The target is the plasmid mobilization relaxosome protein MobC from Ruminococcus gnavus.

Target sequence: MKRSIFVGVRFQPEEYEFLCEKAEKDPETRMRTGSKNLSAYVRKKTLQESGYQKELQIQKELKELVYQFRKIGTNINQATKQLHIGYEPAAAADRLEKNMTILEQKMEMLREELKRIYSNQEERKE

Starting binder sequence: DFYEELEEELDEVDEELDQSRKDRKKLRKSTTSDEYAKKLSKKLKRVKKMIKVARFMIKIIFDGFGDDDDDIDEAIEDIWEELEDIFD

Backbone model:
Amino acid sequence: MKRSIFVGVRFQPEEYEFLCEKAEKDPETRMRTGSKNLSAYVRKKTLQESGYQKELQIQKELKELVYQFRKIGTNINQATKQLHIGYEPAAAADRLEKNMTILEQKMEMLREELKRIYSNQEERKE
Amino acid sequence: DFYEELEEELDEVDEELDQSRKDRKKLRKSTTSDEYAKKLSKKLKRVKKMIKVARFMIKIIFDGFGDDDDDIDEAIEDIWEELEDIFD
């Protein structure tokens, strides 16, 4: 997706010098030539402080979790059909156990995300 | 919107799991593999509990860090209890 929206921002000279110094020290936003990239640095910090990247990360994790639930549902249904006709029931059970393990891991990851969000809210109360 | 799309996806998964439960009930009546069918039924119940917990977690993450703090603490305790039941 191209960056198609422009927003102009004015800085005092002292603010500009400070931001340039920070951009010089940030290897993530440097141009391929090695030069600082002030606009990339400002965009990165602004989106980080606003929580945009955090929101995108959480949405991605939730989509992956729901995808795993769909995959699990499909595999349970297949295992049930295989049991009904007697086809390779041990292999179906193994696949289901593996999918259950993955699902449990994703639930634990989501639990840790919720725990982290809750801790941030407690700090703000203080 | 994004939250609504996730809920619709979870609803479809719940419907698939309900159909699998009906199919397994038929299997128990007609097969000697009854113990394995019971093990599969236990796993399905566990998955349905996980889906229920996932719905609460999704709602809290998108809705629930708003104005009233008492709802958050109670919801988190409920989630911890459900997760302990799932992982034990």

Every structure and outcome here is a computed prediction, with nothing measured at the bench.

The first trial mutates the binder's Ser33 to Asn and Ile76 to Phe, which together probably improve binding greatly, as modelled. Loop residue Ser33 has no steady partner, whereas Asn33 rests against the target's Leu83. In the binder's third helix, Phe76 keeps isoleucine's contact with the target's Tyr118 and also reaches its Leu114, plausibly because the ring covers more nonpolar surface. Neither mutation can be credited alone, and both enter the baseline, the best design so far.

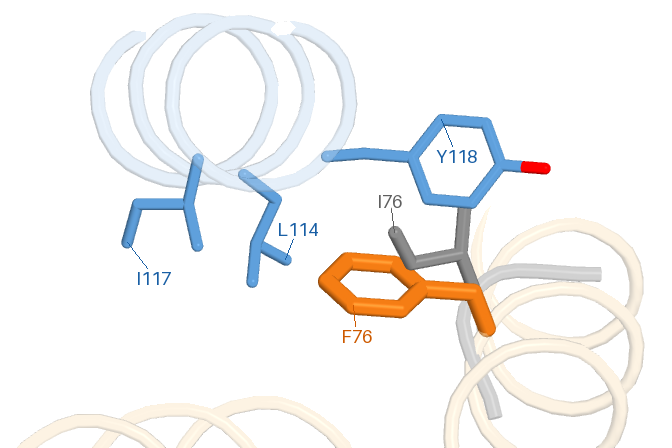
Ile76 to Phe beside the target's Leu114, Ile117 and Tyr118, with the old side chain gray, the new one orange and target residues blue. Dashes in these pictures mark polar contacts in a single prediction; only those that persist from model to model count as bonds in the text.

If Tyr36 to Glu and Phe76 to Val are engineered into this baseline, the target is predicted to find it a largely unchanged partner. Glu36, in the second helix, still meets the target's Leu83 but gives up its Ala79, and Val76 has no steady contact. Meanwhile the binder's Ile61 picks up the target's Leu62 and Leu114, which may compensate. Neither ring looks indispensable, but the baseline stays.

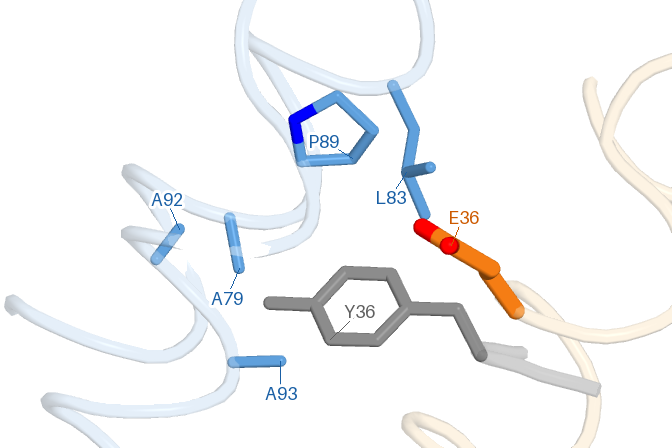
Tyr36 to Glu, with the target's Ala79, Leu83, Pro89, Ala92 and Ala93.

With Met50 to Asp and Phe87 to His, it seems from the prediction that the binder holds the target far less strongly than the baseline does. Met50, midway along the second helix, lies against the target's Phe69, Leu103, Glu104 and Met107, while Phe87, near the binder's end, covers the target's Glu104, Met107 and Glu108. The variant cannot be placed reliably, so its contacts are unknown. Burying a carboxylate among greasy side chains and next to a glutamate is a likely cost, though the more polar His87 may share the blame. Both are discarded.

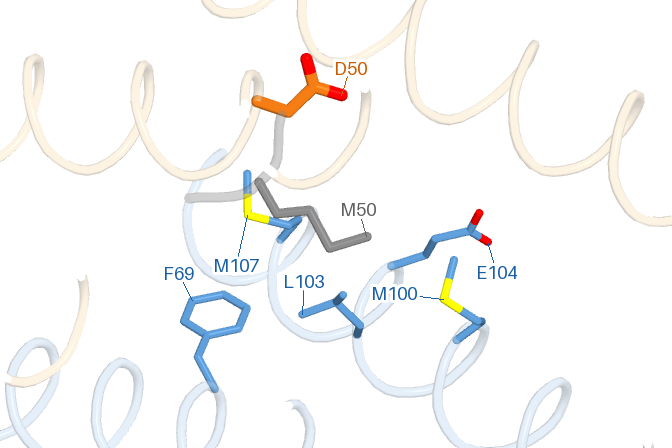
Met50 to Asp, with the target's Phe69, Met100, Leu103, Glu104 and Met107.

The Val53 to Leu variant loses predicted affinity. Either side chain touches the target's Met107 from the second helix, but with leucine present, the binder's Met50 loses that same methionine and its Phe56 loses the target's Leu114. Although contacts form elsewhere, the extra bulk may disturb neighbours that already fit well. Valine stays.

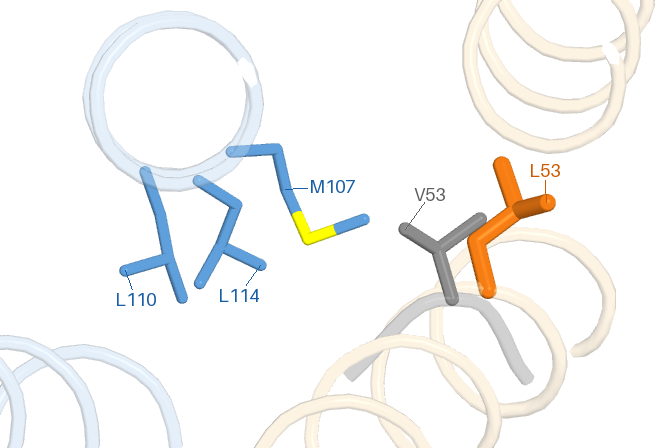
Val53 to Leu, with the target's Met107, Leu110 and Leu114.

Incorporating Leu44 to Ile is expected to boost affinity. Leu44, also in the second helix, only grazes the target's Ile76, whereas isoleucine settles against it, and the binder's nearby Leu40 gains the target's Thr80. These side chains are isomers, so the benefit probably comes from shape: branching closer to the backbone puts nonpolar bulk where the target can meet it. Ile44 joins the baseline.

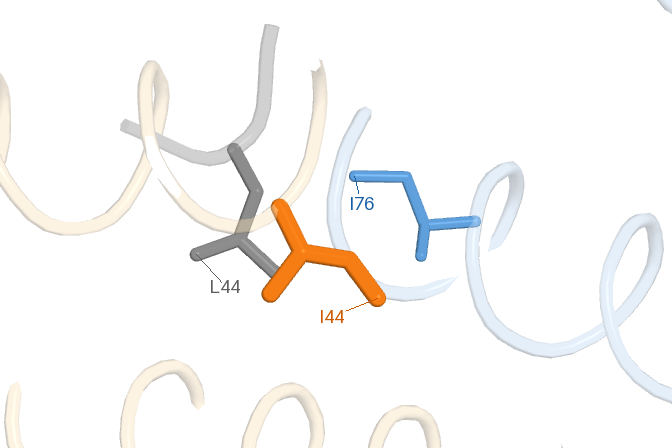
Leu44 to Ile, with the target's Ile76.

The combined Glu9 to Trp and Leu40 to Ser change hurts predicted binding badly. In the baseline, Glu9 of the first helix lies along the target's Val66 and Arg70, and Leu40 covers the target's Ile76, Ala79 and Thr80. No trustworthy arrangement emerges for the variant. Small, polar serine may leave that patch bare, or tryptophan may crowd its site, and this trial cannot separate the two. Neither is kept.

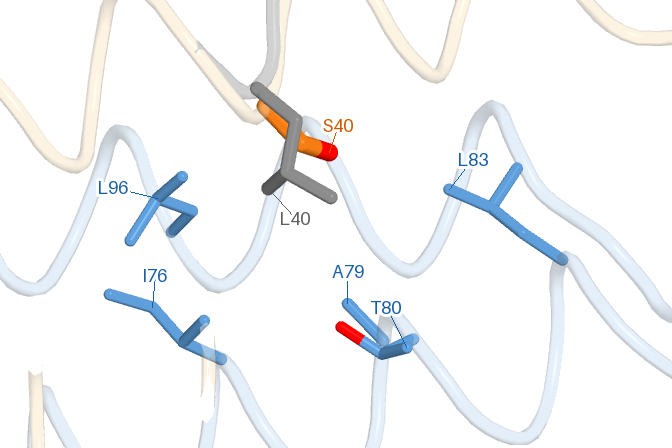
Leu40 to Ser, with the target's Ile76, Ala79, Thr80, Leu83 and Leu96.

Tyr36 to Gln probably makes no difference to modelled binding. Here tyrosine hydrogen-bonds to the backbone of the target's Ala79 and touches its Leu83, Glu88 and Pro89, while glutamine retains only Leu83. The ring's additional contacts apparently add little, a reminder that touching more of the target need not be worth more. The baseline is unchanged.

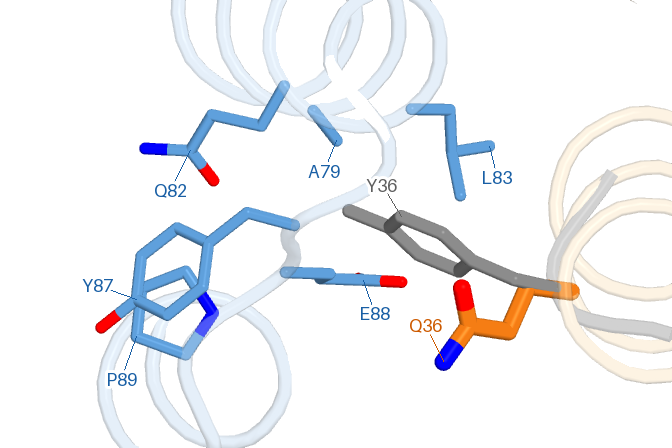
Tyr36 to Gln, with the target's Ala79, Gln82, Leu83, Tyr87, Glu88 and Pro89.

If Arg24 to Leu and Tyr36 to Gln are introduced together, the target is expected to find the binder a tighter partner. Arg24, in the first helix, touches the target's Leu83, while Leu24 sits on its Thr80, where a compact nonpolar group may suit the threonine's methyl. Gln36 keeps the target's Leu83 and now hydrogen-bonds to its Glu88. Since Gln36 alone was neutral, Leu24 likely makes the difference, either by itself or in concert with it. Both are carried forward.

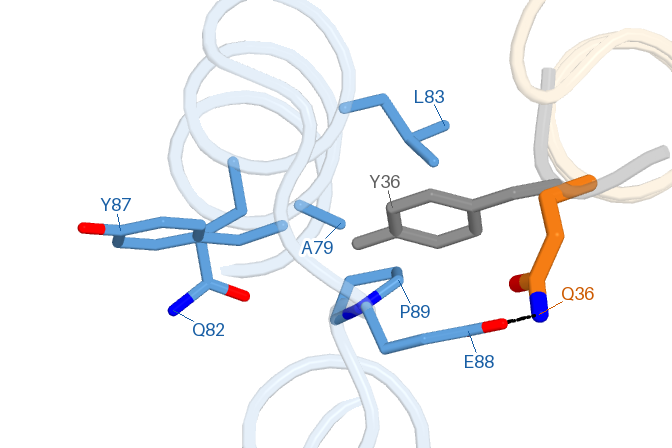
Tyr36 to Gln in the variant with Leu24, beside the target's Ala79, Gln82, Leu83, Tyr87, Glu88 and Pro89.

It seems that the variant with Asp23 to Glu and Trp80 to Phe binds about as strongly as the baseline in the prediction. The longer Glu23, in the first helix, rests on the target's Thr80, which aspartate only brushes. In the third helix, Trp80 lies against the target's Arg111 and Lys115, while Phe80 keeps just the lysine. These shifts may be minor or may cancel, and neither mutation is adopted.

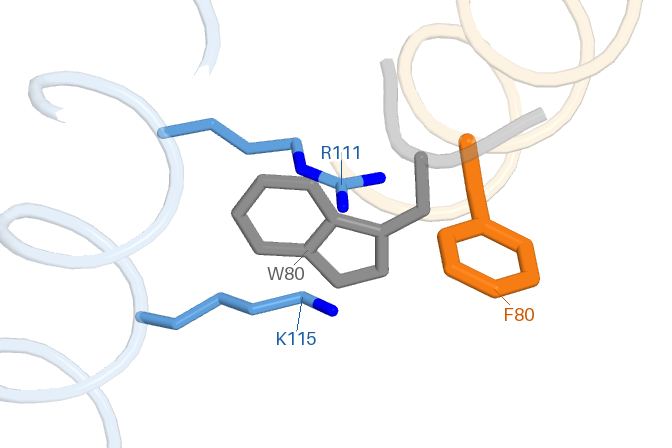
Trp80 to Phe, with the target's Arg111 and Lys115.

The variant with Gln36 to Asn and Phe87 to Trp keeps its predicted affinity. Asn36 preserves both the contact with the target's Leu83 and the hydrogen bond to its Glu88, so the shorter amide does the same job. Trp87 spreads from the target's Glu104 onto its Met107 and Glu108, but covering more of this largely acidic surface brings no evident reward. The baseline stands.

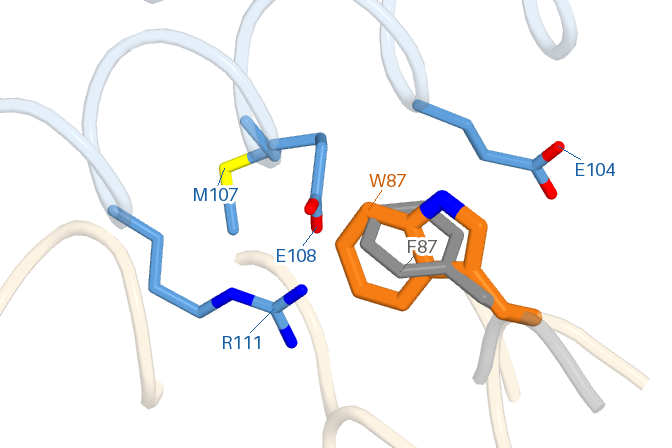
Phe87 to Trp, with the target's Glu104, Met107, Glu108 and Arg111.

Incorporating Trp80 to Phe by itself is not expected to alter affinity. This time phenylalanine touches both Arg111 and Lys115 of the target, just as tryptophan does. Arginine and lysine have long hydrocarbon stems for a ring to lie on, and the smaller ring appears sufficient. With nothing gained, Trp80 remains.

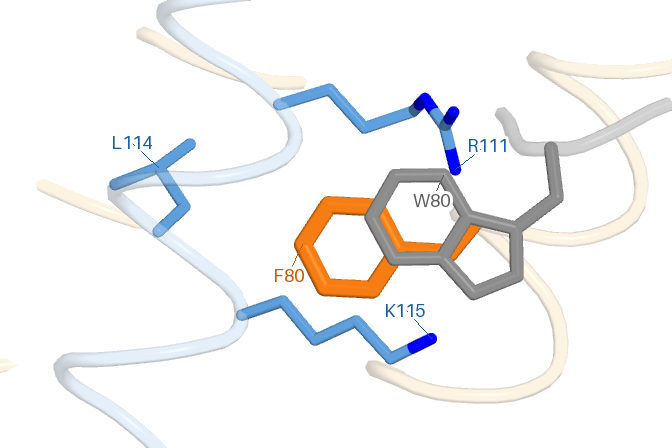
Trp80 to Phe, with the target's Arg111, Leu114 and Lys115.

The Asp23 to Glu change alone is neutral for predicted binding. Aspartate skims the target's Thr80, and glutamate makes only glancing contact with that residue and the target's His84. The position appears too peripheral for an extra methylene to matter, and Asp23 is retained.

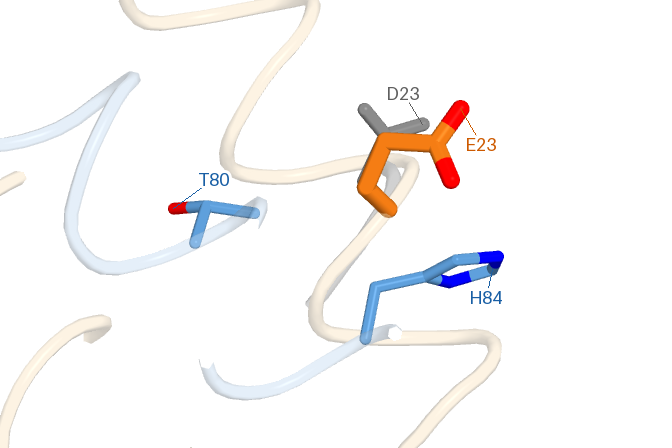
Asp23 to Glu, with the target's Thr80 and His84.

Ile61 to Val together with Trp80 to Phe probably leaves modelled binding as it is. Near the end of the second helix, Val61 still reaches the target's Ile58, Leu62 and Leu114, and Phe80 again matches tryptophan's contacts. This hydrophobic cluster seems to tolerate a slightly smaller branched side chain. The baseline does not change.

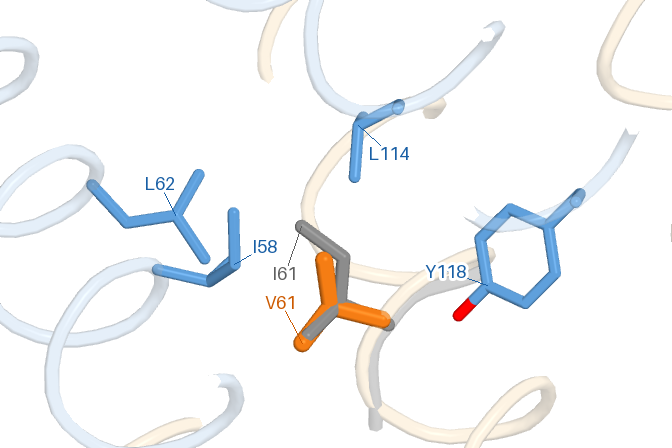
Ile61 to Val, with the target's Ile58, Leu62, Leu114 and Tyr118.

If Phe2 to Leu and Glu9 to Arg are built into the first helix, the target is predicted to find the binder a comparable partner. Leu2 takes over phenylalanine's place against the target's Gln59 and Lys63, and Arg9 touches the target's Val66 as glutamate does. Tolerance of the reversed charge suggests that position 9 contributes mainly through its hydrocarbon stem. Neither mutation is carried forward.

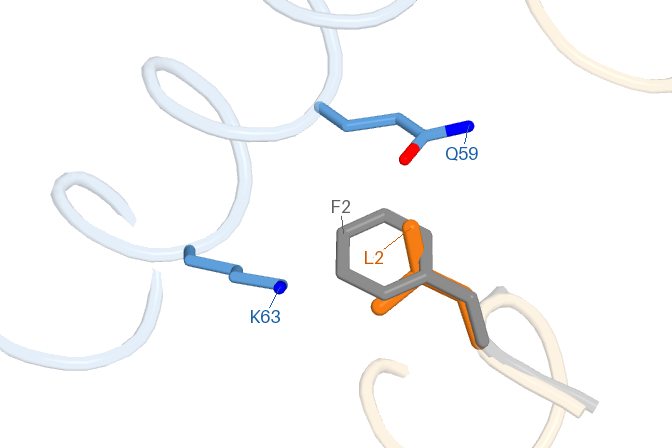
Phe2 to Leu, with the target's Gln59 and Lys63.

With Glu16 to Tyr and Leu40 to Met, it seems that predicted binding is weaker than the baseline's. Tyr16, in the first helix, keeps glutamate's contact with the target's Gly73 and adds a hydrogen bond to its Asn77. Met40 retains the target's Ile76 and Ala79 but trades its Thr80 for its Leu96. The contacts do not clearly explain the loss, though flexible methionine may fit less snugly, or the ring may crowd the helix at the glycine. Both are dropped.

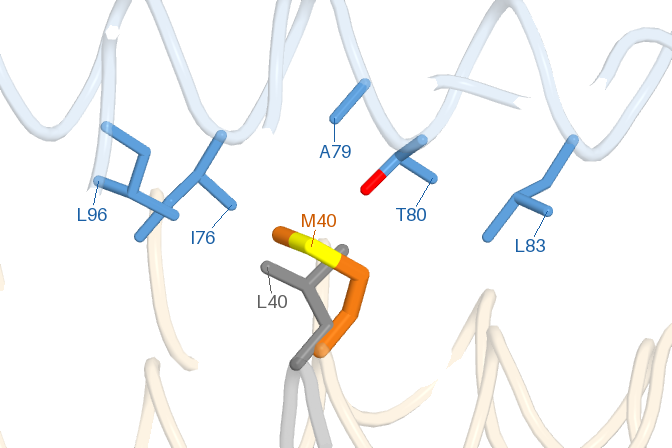
Leu40 to Met, with the target's Ile76, Ala79, Thr80, Leu83 and Leu96.

The Asp73 to Glu variant keeps its computed affinity. Asp73, in the third helix, hydrogen-bonds to the target's Tyr118 but sits near the like charge of its Glu122. Glutamate loses the bond and leaves the repulsion in place, while the binder's Phe76 gains the target's Leu114 and Lys115. The bond may be worth little, or the new packing may offset its loss. Asp73 stays.

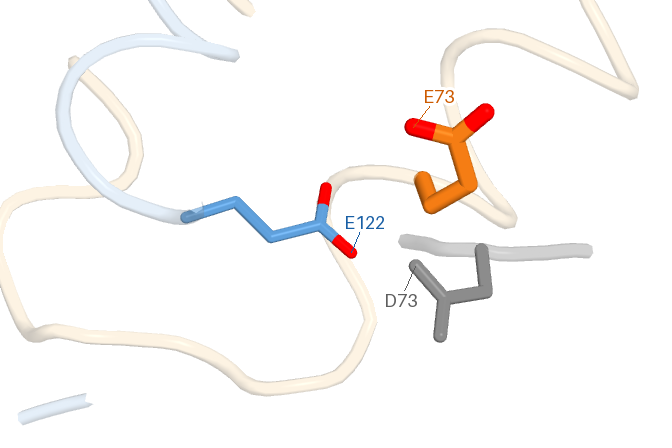
Asp73 to Glu, with the target's Glu122 and the old binder laid onto the new pose.

The best design overall carries Arg24 to Leu, Ser33 to Asn, Tyr36 to Gln, Leu44 to Ile and Ile76 to Phe. It is predicted to bind far better than the starting binder, with a confidently modelled interface.

Final binder sequence: DFYEELEEELDEVDEELDQSRKDLKKLRKSTTNDEQAKKLSKKIKRVKKMIKVARFMIKIIFDGFGDDDDDIDEAFEDIWEELEDIFD

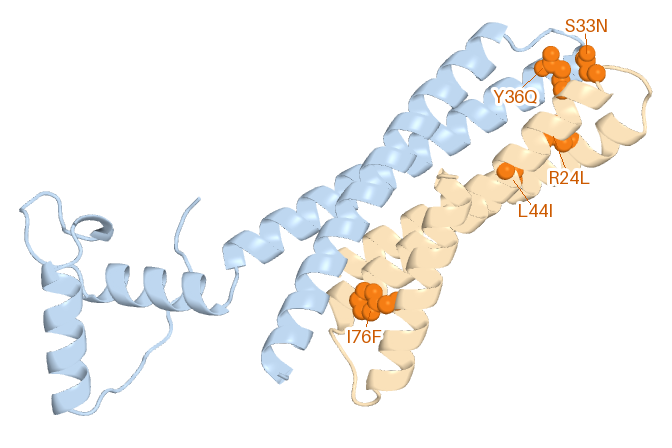
The whole final complex, with the target pale blue, the binder pale orange and the side chains that differ from the start as orange spheres.

The predictions favor a binder that covers the long nonpolar stripe on the target's helices with well-fitted hydrophobic side chains. The target's Phe69, Leu103 and Met107 are served by binder Met50, with a compact valine at 53. The target's Ile76, Ala79 and Thr80 suit branched aliphatic residues at binder positions 24, 40 and 44. Isoleucine or valine at binder position 61 meets the target's Leu62 and Leu114, and either ring tried at 80 lies well on the target's Arg111 and Lys115. Binder Asn33 and Phe76 arrived together in the largest predicted gain, although the ring is not shown to be essential.

Around this stripe, the binder's Glu12, Lys43 and Arg46 form modelled salt bridges with the target's Arg70, Glu97 and Glu104, respectively, though none was tested by mutation. Binder positions 2, 23, 36 and 73 accept the substitutions tried. The predictions argue against extra bulk at binder position 53 and, less certainly because those mutations came in pairs, against a charge at 50 or replacing Leu40. They favor a close fit in the hydrophobic core over additional contacts at its edges.